A nanobody against the Enterococcus toxin RelE

The surface that this nanobody covered on RelE, the toxin of an Enterococcus addiction module, was made up of a beta strand, the loop at its end and the face of a neighboring helix. All structures and outcomes described here were computed, by predicting each complex and evaluating its interface, and none was measured.

Target sequence: MTKFKEFLAPSIDAQITDFFKDQAEKNPDDVFEYLDLVAINNDRIMLIYRQTNKSVYQFKSLVKSVQ

Starting nanobody: QVQLQESGGGLVQAGGSLRLSCAASGGTSSLLSMAWFRQAPGKAREFAAGIRKLGGTTDYEDSVKGRFTISRDNAKNTMYLQMNSLKPEDTAVYYCAASRRQRANRRLREEEYQYWGKGTQVTVSS

In silico complex, binder last:
Amino acid sequence: MTKFKEFLAPSIDAQITDFFKDQAEKNPDDVFEYLDLVAINNDRIMLIYRQTNKSVYQFKSLVKSVQ
Amino acid sequence: QVQLQESGGGLVQAGGSLRLSCAASGGTSSLLSMAWFRQAPGKAREFAAGIRKLGGTTDYEDSVKGRFTISRDNAKNTMYLQMNSLKPEDTAVYYCAASRRQRANRRLREEEYQYWGKGTQVTVSS
């Protein structure tokens, strides 16, 4: 499922790292993938990411590798 | 008002080196991707090298890989292109470009760069 999270500058790298670490701890059965970053303005950065259940993610990867 | 200013172009003999700089000013925290494009006489402008703000990952066109190195100094809001082992085929106007977008797993298209410098000439004599 595609999701959004806004961050305030500065230190976006550290904030995104901490965000995914926290999300992974709270959702141990899920995989999180960063997709895009978009600056809304000089201070506000939008993260676009995907959250996928591990069983669904493993199935999609298997189908990809057979094709 | 983001502004990009290239410098460091010039005339150099084949096998030589040049270092290009691109100084950014104005809303620079919104610049998530930066790149160098180049346009040789009579040809379309093409991507040469790019760098992402998150993770600092770099991307190079095959014809420059191993000879060119892109880097970014966030404190100075300046991007650099170190060009080594220059060839006459590297002769072009080099443009600094910046985008408010960063994609994880693909190169941005030229149309996705909102900000452009005026270019700096690089001429490599044989």

Numbering runs sequentially along each chain, without an antibody scheme. At the start, the binder's CDR3 paired backbone to backbone with the target strand at Leu35, Leu37 and Ala39. CDR2 faced the target helix around Asp13 and Ile16, and CDR1 lay over the strand near the loop bearing Asn42. Each variant was compared with the baseline, the best design up to that point.

L54R, in CDR2, was predicted to be tolerated and was not kept. Leu54 had packed against target Asp13, Ile16, Tyr34 and Leu37. Arginine gave up Ile16 and Tyr34 but reached Ile12 and formed a salt bridge with Asp13, which may have offset the lost packing.

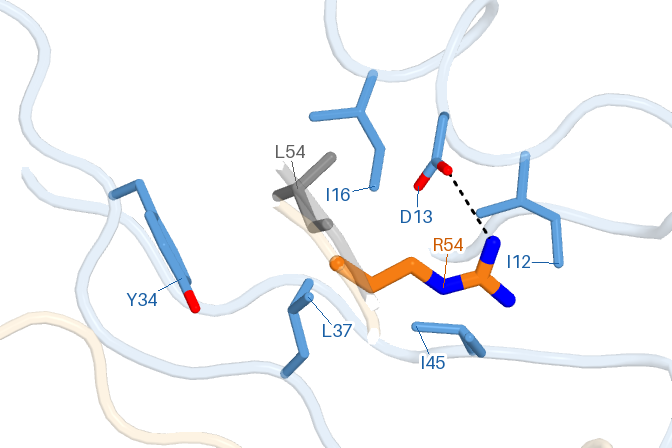
L54R near target Ile12, Asp13, Ile16, Tyr34 and Leu37, with the old side chain gray, the new one orange and target residues blue. Here and below, any dashes link polar atoms that lie close in one sampled model; the text goes by what most predictions agree on, which may be fewer bonds.

L54P gave a predicted loss. Of leucine's partners on the target, the short proline ring retained only Leu37. A new hydrogen bond from binder Ser30 to target Asn42 apparently could not compensate.

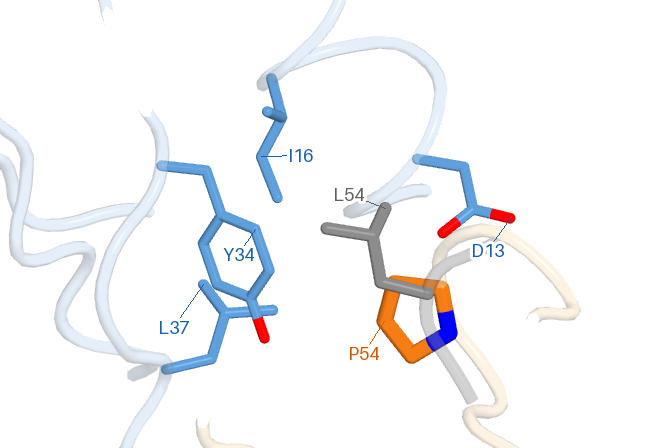
L54P with target Asp13, Ile16, Tyr34 and Leu37.

A104L, in CDR3, was predicted to be severely damaging. Ala104 had nestled against target Tyr34 and Leu35, its backbone hydrogen-bonded to that of Leu35. The variant could not be placed reliably on the target, so crowding by the larger side chain was only a plausible explanation.

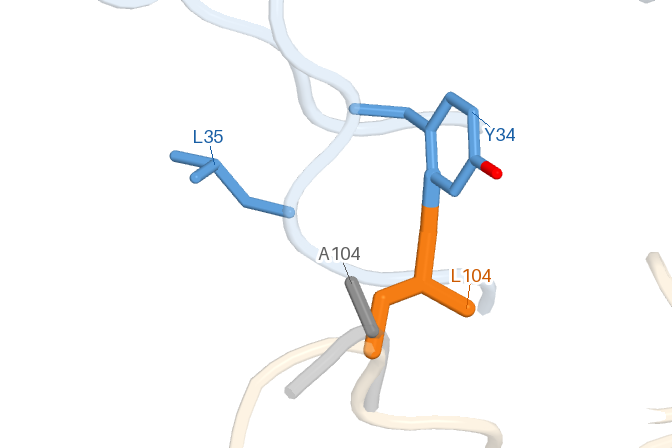
A104L beside target Tyr34 and Leu35.

L54G made a poorer predicted binder. With no side chain, glycine merely grazed target Asp13, presumably leaving the nonpolar patch between helix and strand uncovered.

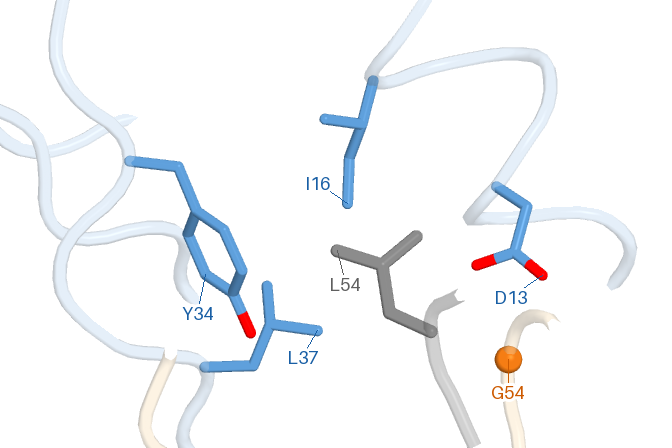
L54G with target Asp13, Ile16, Tyr34 and Leu37.

Next door, G55S produced a predicted loss. Gly55 had only brushed target Asp13, and serine made no consistent contact. That small difference explained little, although glycine may allow a loop shape that serine resists.

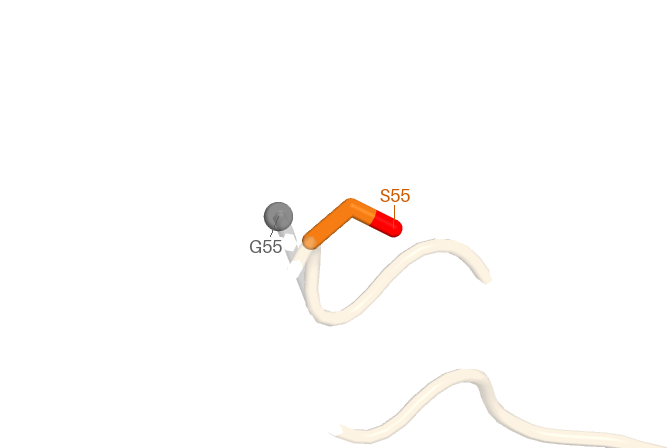
G55S, with no target residue near enough to be drawn.

S30Q, in CDR1, brought a predicted gain and became the baseline. Ser30 had been in marginal contact with target Ala39, Asn41 and Asn42. Gln30 hydrogen-bonded to Asn42 through its backbone, as binder Thr28 now did too, suggesting that the benefit came from how the whole loop settled.

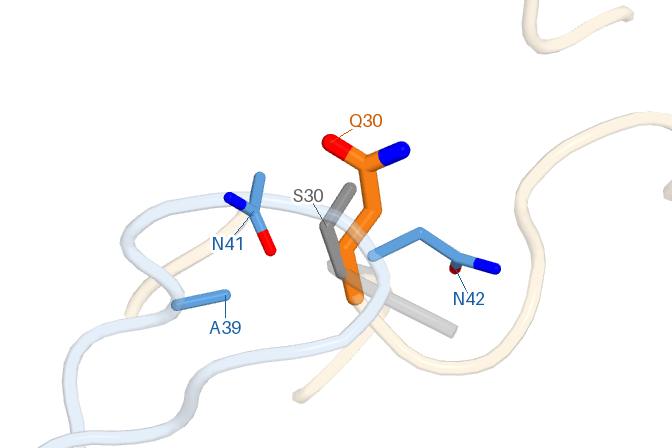
S30Q near target Ala39, Asn41 and Asn42.

K53Y left predicted binding about the same and was set aside. Lys53, in CDR2, had scarcely reached target Asp13, whereas tyrosine hydrogen-bonded to it and packed against both it and Ile12. Extra contacts alone did not guarantee a predicted gain.

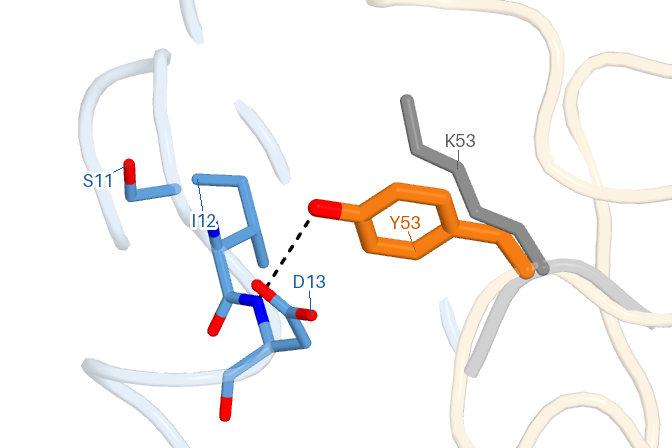
K53Y beside target Ser11, Ile12 and Asp13.

With R101P, the predicted loss was large. Arg101, in CDR3, had formed a salt bridge with target Asp36 and rested on Val38, and the variant yielded no trustworthy complex. Proline removes the charge and also restricts the backbone, either of which could have upset this stretch.

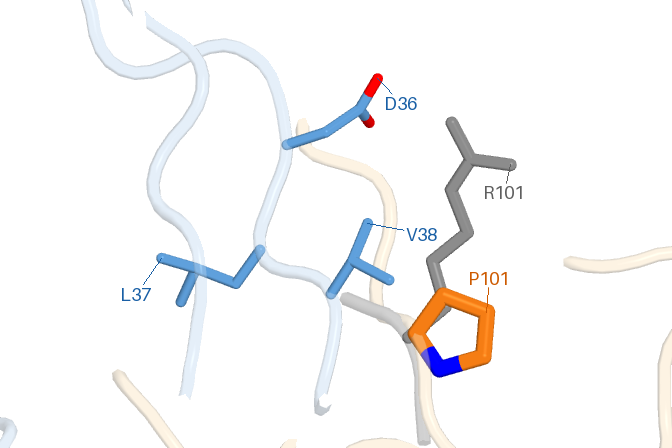
R101P with target Asp36, Leu37 and Val38.

L54V was predicted to be neutral, so leucine stayed. Valine lost target Ile16 and Tyr34 but still packed on Asp13 and Leu37, while the backbone of binder Gly55 gained a hydrogen bond to Asp13. Like arginine, it spanned from helix to strand, which proline and glycine had not.

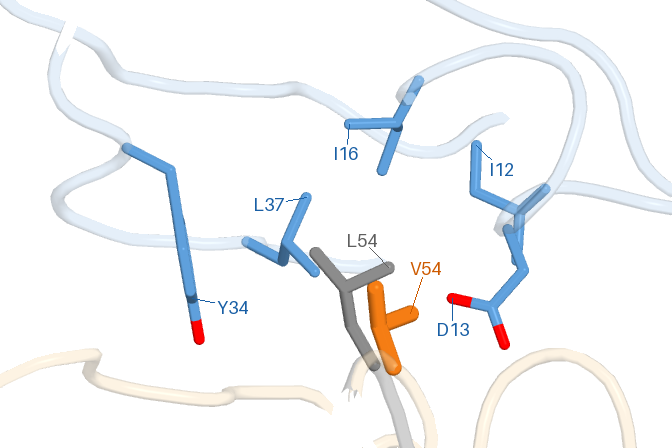
L54V among target Ile12, Asp13, Ile16, Tyr34 and Leu37.

R100K, in CDR3, gave neither a predicted gain nor a loss and was not adopted. Lysine preserved both the packing on target Ala39 and the backbone pairing with it, neither of which seemed to need arginine's guanidinium group.

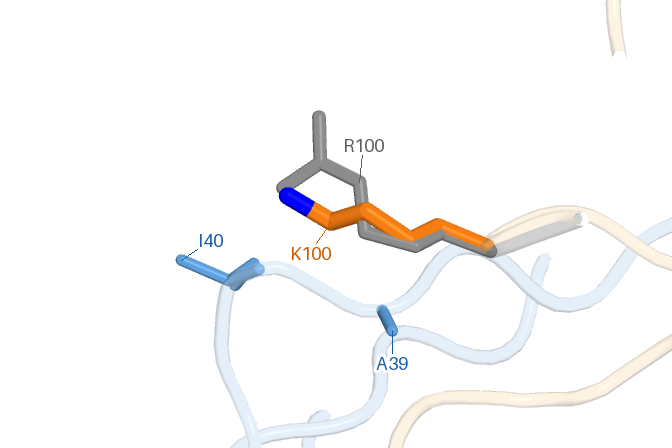
R100K beside target Ala39 and Ile40.

A104T made a much poorer predicted binder. Threonine kept the packing and backbone pairing with target Leu35, and even added a hydrogen bond to its backbone, but lost alanine's packing on Tyr34. Together with the leucine variant, this suggested little room for anything beyond a methyl group.

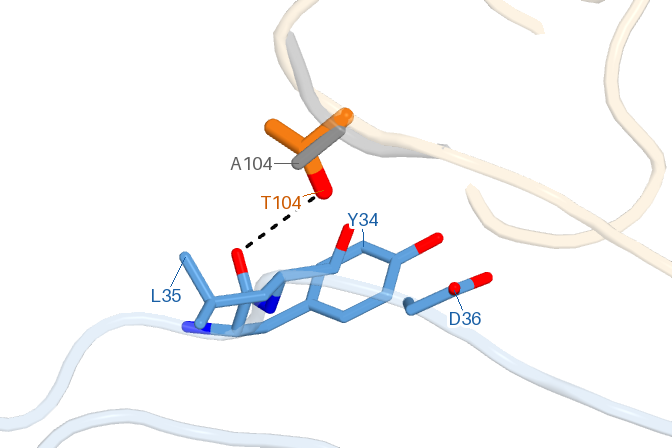
A104T with target Tyr34, Leu35 and Asp36.

Q102K, also in CDR3, caused a large predicted loss. Lysine still packed on target Tyr34 and Leu37 and paired with the Leu37 backbone, but glutamine's hydrogen bond to Tyr34 disappeared. Binder Leu54 also traded target Ile16 and Tyr34 for Ile12. A neutral amide, able to both donate and accept hydrogen bonds, probably suited this spot better than a charged amine.

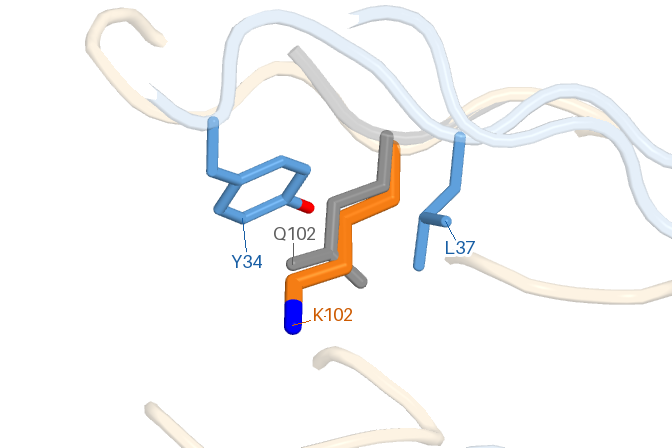
Q102K against target Tyr34 and Leu37.

S29N, in CDR1, was predicted to be advantageous and joined S30Q in the baseline. Asparagine retained serine's packing and backbone hydrogen bond with target Asn42 and extended to Ala9. Binder Gln30 now packed on Asn42 too, so the longer side chain may have seated CDR1 more snugly.

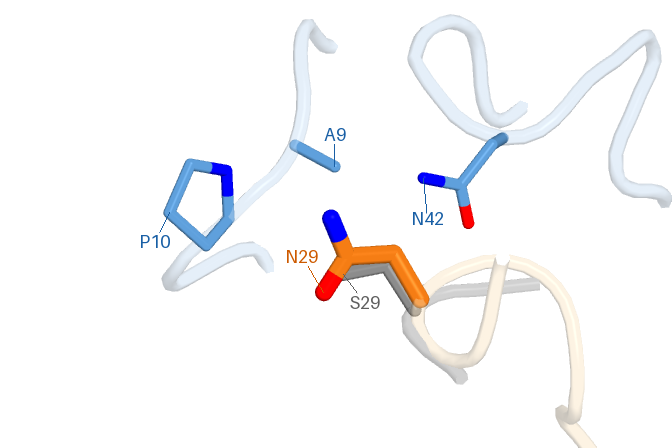
S29N near target Ala9, Pro10 and Asn42.

G27N was tolerated in the prediction but not carried forward. Asparagine packed on target Asn42, which glycine had only skimmed, while binder Gln30 lost its own packing there. One contact seemed simply to replace another.

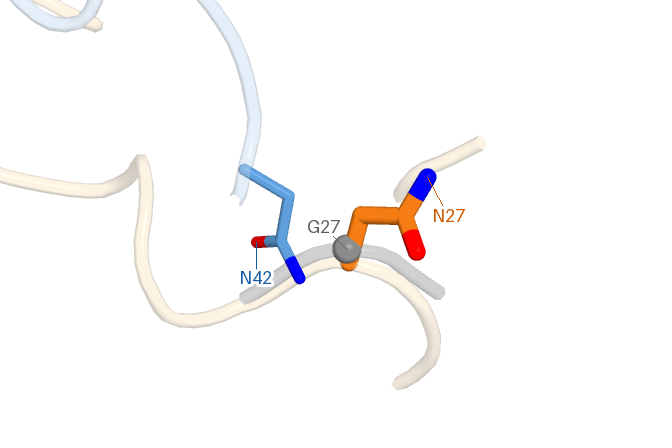
G27N beside target Asn42.

N29T was predicted to be damaging. Threonine held on to target Asn42 but, like the original serine, missed Ala9. Packing was also lost between binder Gln30 and target Asn42, and between binder Leu54 and target Ile16. Asparagine's extra reach again appeared useful.

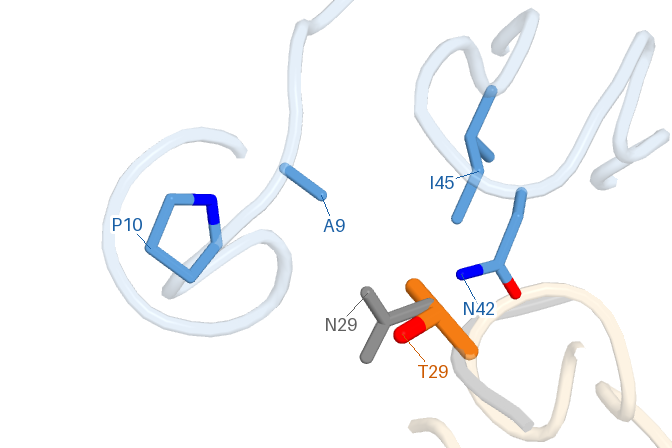
N29T with target Ala9, Pro10, Asn42 and Ile45.

R52Y/K53V/L54F, all in CDR2, made a better predicted binder and became the baseline. Position 52 had no stable target contact before or after. Val53 packed on target Ile12, where lysine had only grazed Asp13, and Phe54 kept all of leucine's partners while adding Phe20. The backbones of binder Gly55 and Gln102 also gained hydrogen bonds to target Asp13 and Tyr34, respectively. Fuller coverage of the helix's nonpolar face was a reasonable explanation, but no single substitution could be credited.

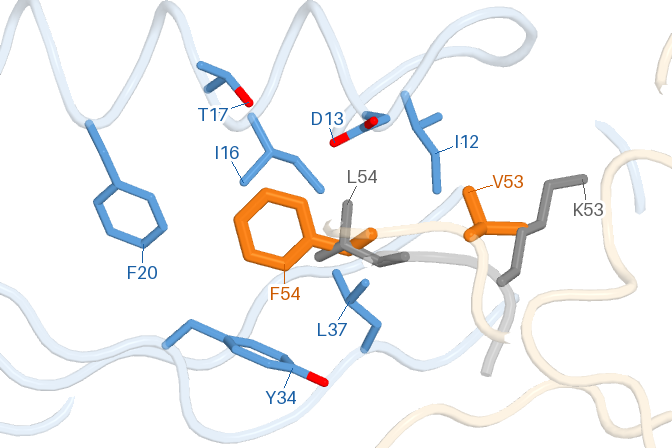
L54F and K53V with target Ile12, Asp13, Ile16, Phe20, Tyr34 and Leu37.

Q102L led to a steep predicted loss. Gln102 had hydrogen-bonded to target Tyr34, paired with the Leu37 backbone and packed on both residues. No dependable binding arrangement emerged with leucine, which is similar in size but nonpolar. As with lysine, the missing amide was the likely problem.

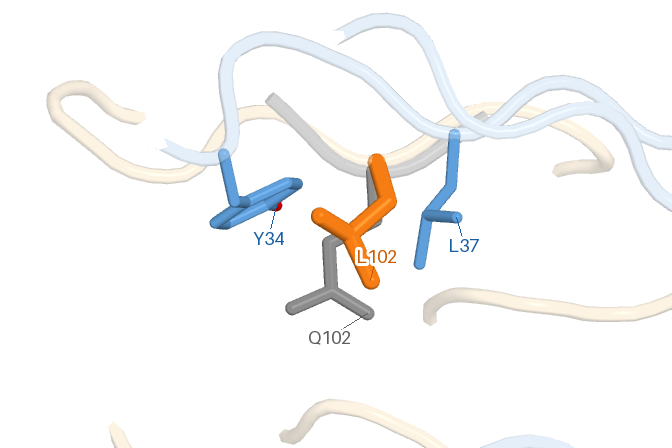
Q102L laid onto the earlier design's pose, beside target Tyr34 and Leu37.

R100K, repeated on the newer baseline, again made no real predicted difference, and arginine was retained. The backbone pairing and packing with target Ala39 were the same for both residues.

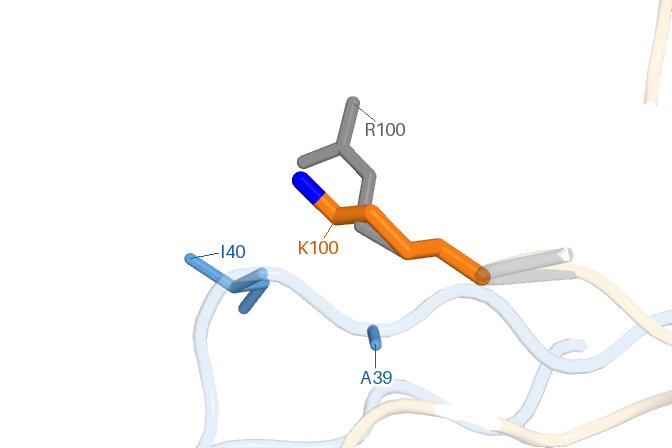
R100K with target Ala39 and Ile40.

F54P resulted in a poorer predicted binder. Proline touched target Ile16 and Tyr34 but lost Asp13, Phe20 and Leu37. Binder Gln102 also lost its side-chain hydrogen bond to Tyr34 and its packing on Leu37. New packing by binder Val53 on target Leu37, and by binder Arg101 on target Val38, apparently fell short of making up for this.

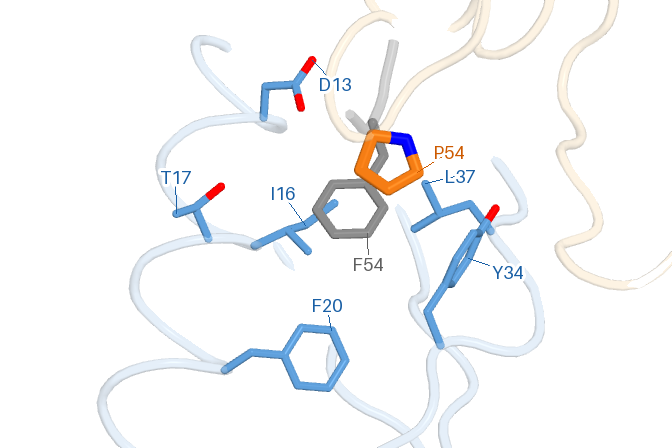
F54P among target Asp13, Ile16, Phe20, Tyr34 and Leu37.

The best design overall carried S29N/S30Q/R52Y/K53V/L54F. It was a far better predicted binder than the starting nanobody, and its interface was modelled with confidence.

Final nanobody: QVQLQESGGGLVQAGGSLRLSCAASGGTNQLLSMAWFRQAPGKAREFAAGIYVFGGTTDYEDSVKGRFTISRDNAKNTMYLQMNSLKPEDTAVYYCAASRRQRANRRLREEEYQYWGKGTQVTVSS

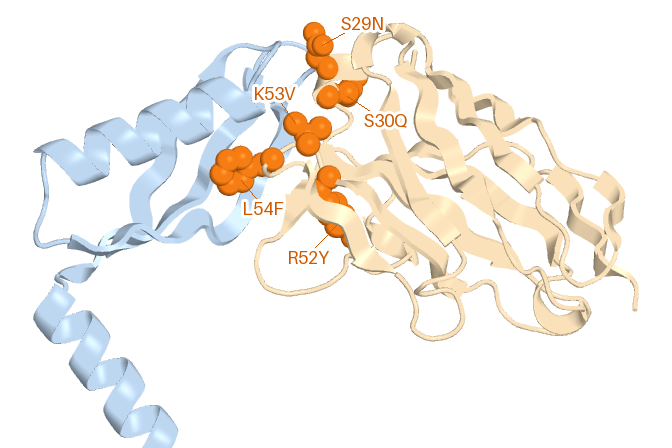
The whole final complex, with the target pale blue, the binder pale orange and side chains that differ from the start as orange spheres.

Above all, the predictions favored an intact CDR3 pairing with the target strand from Tyr34 to Ala39. On the binder, that meant glutamine at 102 to hydrogen-bond with target Tyr34, a small alanine at 104, and arginine at 101 opposite target Asp36, though only proline was tried in its place. Position 100 accepted arginine or lysine. Binder Leu32 packed on the same strand but was never varied.

In CDR2, the predictions favored a side chain at 54 that touched both target Asp13 and Leu37. Leucine, valine and arginine served about equally, and phenylalanine, accompanied by Tyr52 and Val53, belonged to the best combination. In CDR1, they favored Asn29 reaching target Ala9, with Gln30 and the loop's backbone engaging target Asn42. They disfavored larger residues at 104, lysine or leucine at 102, proline at 101, proline or glycine at 54, serine at 55 and threonine at 29.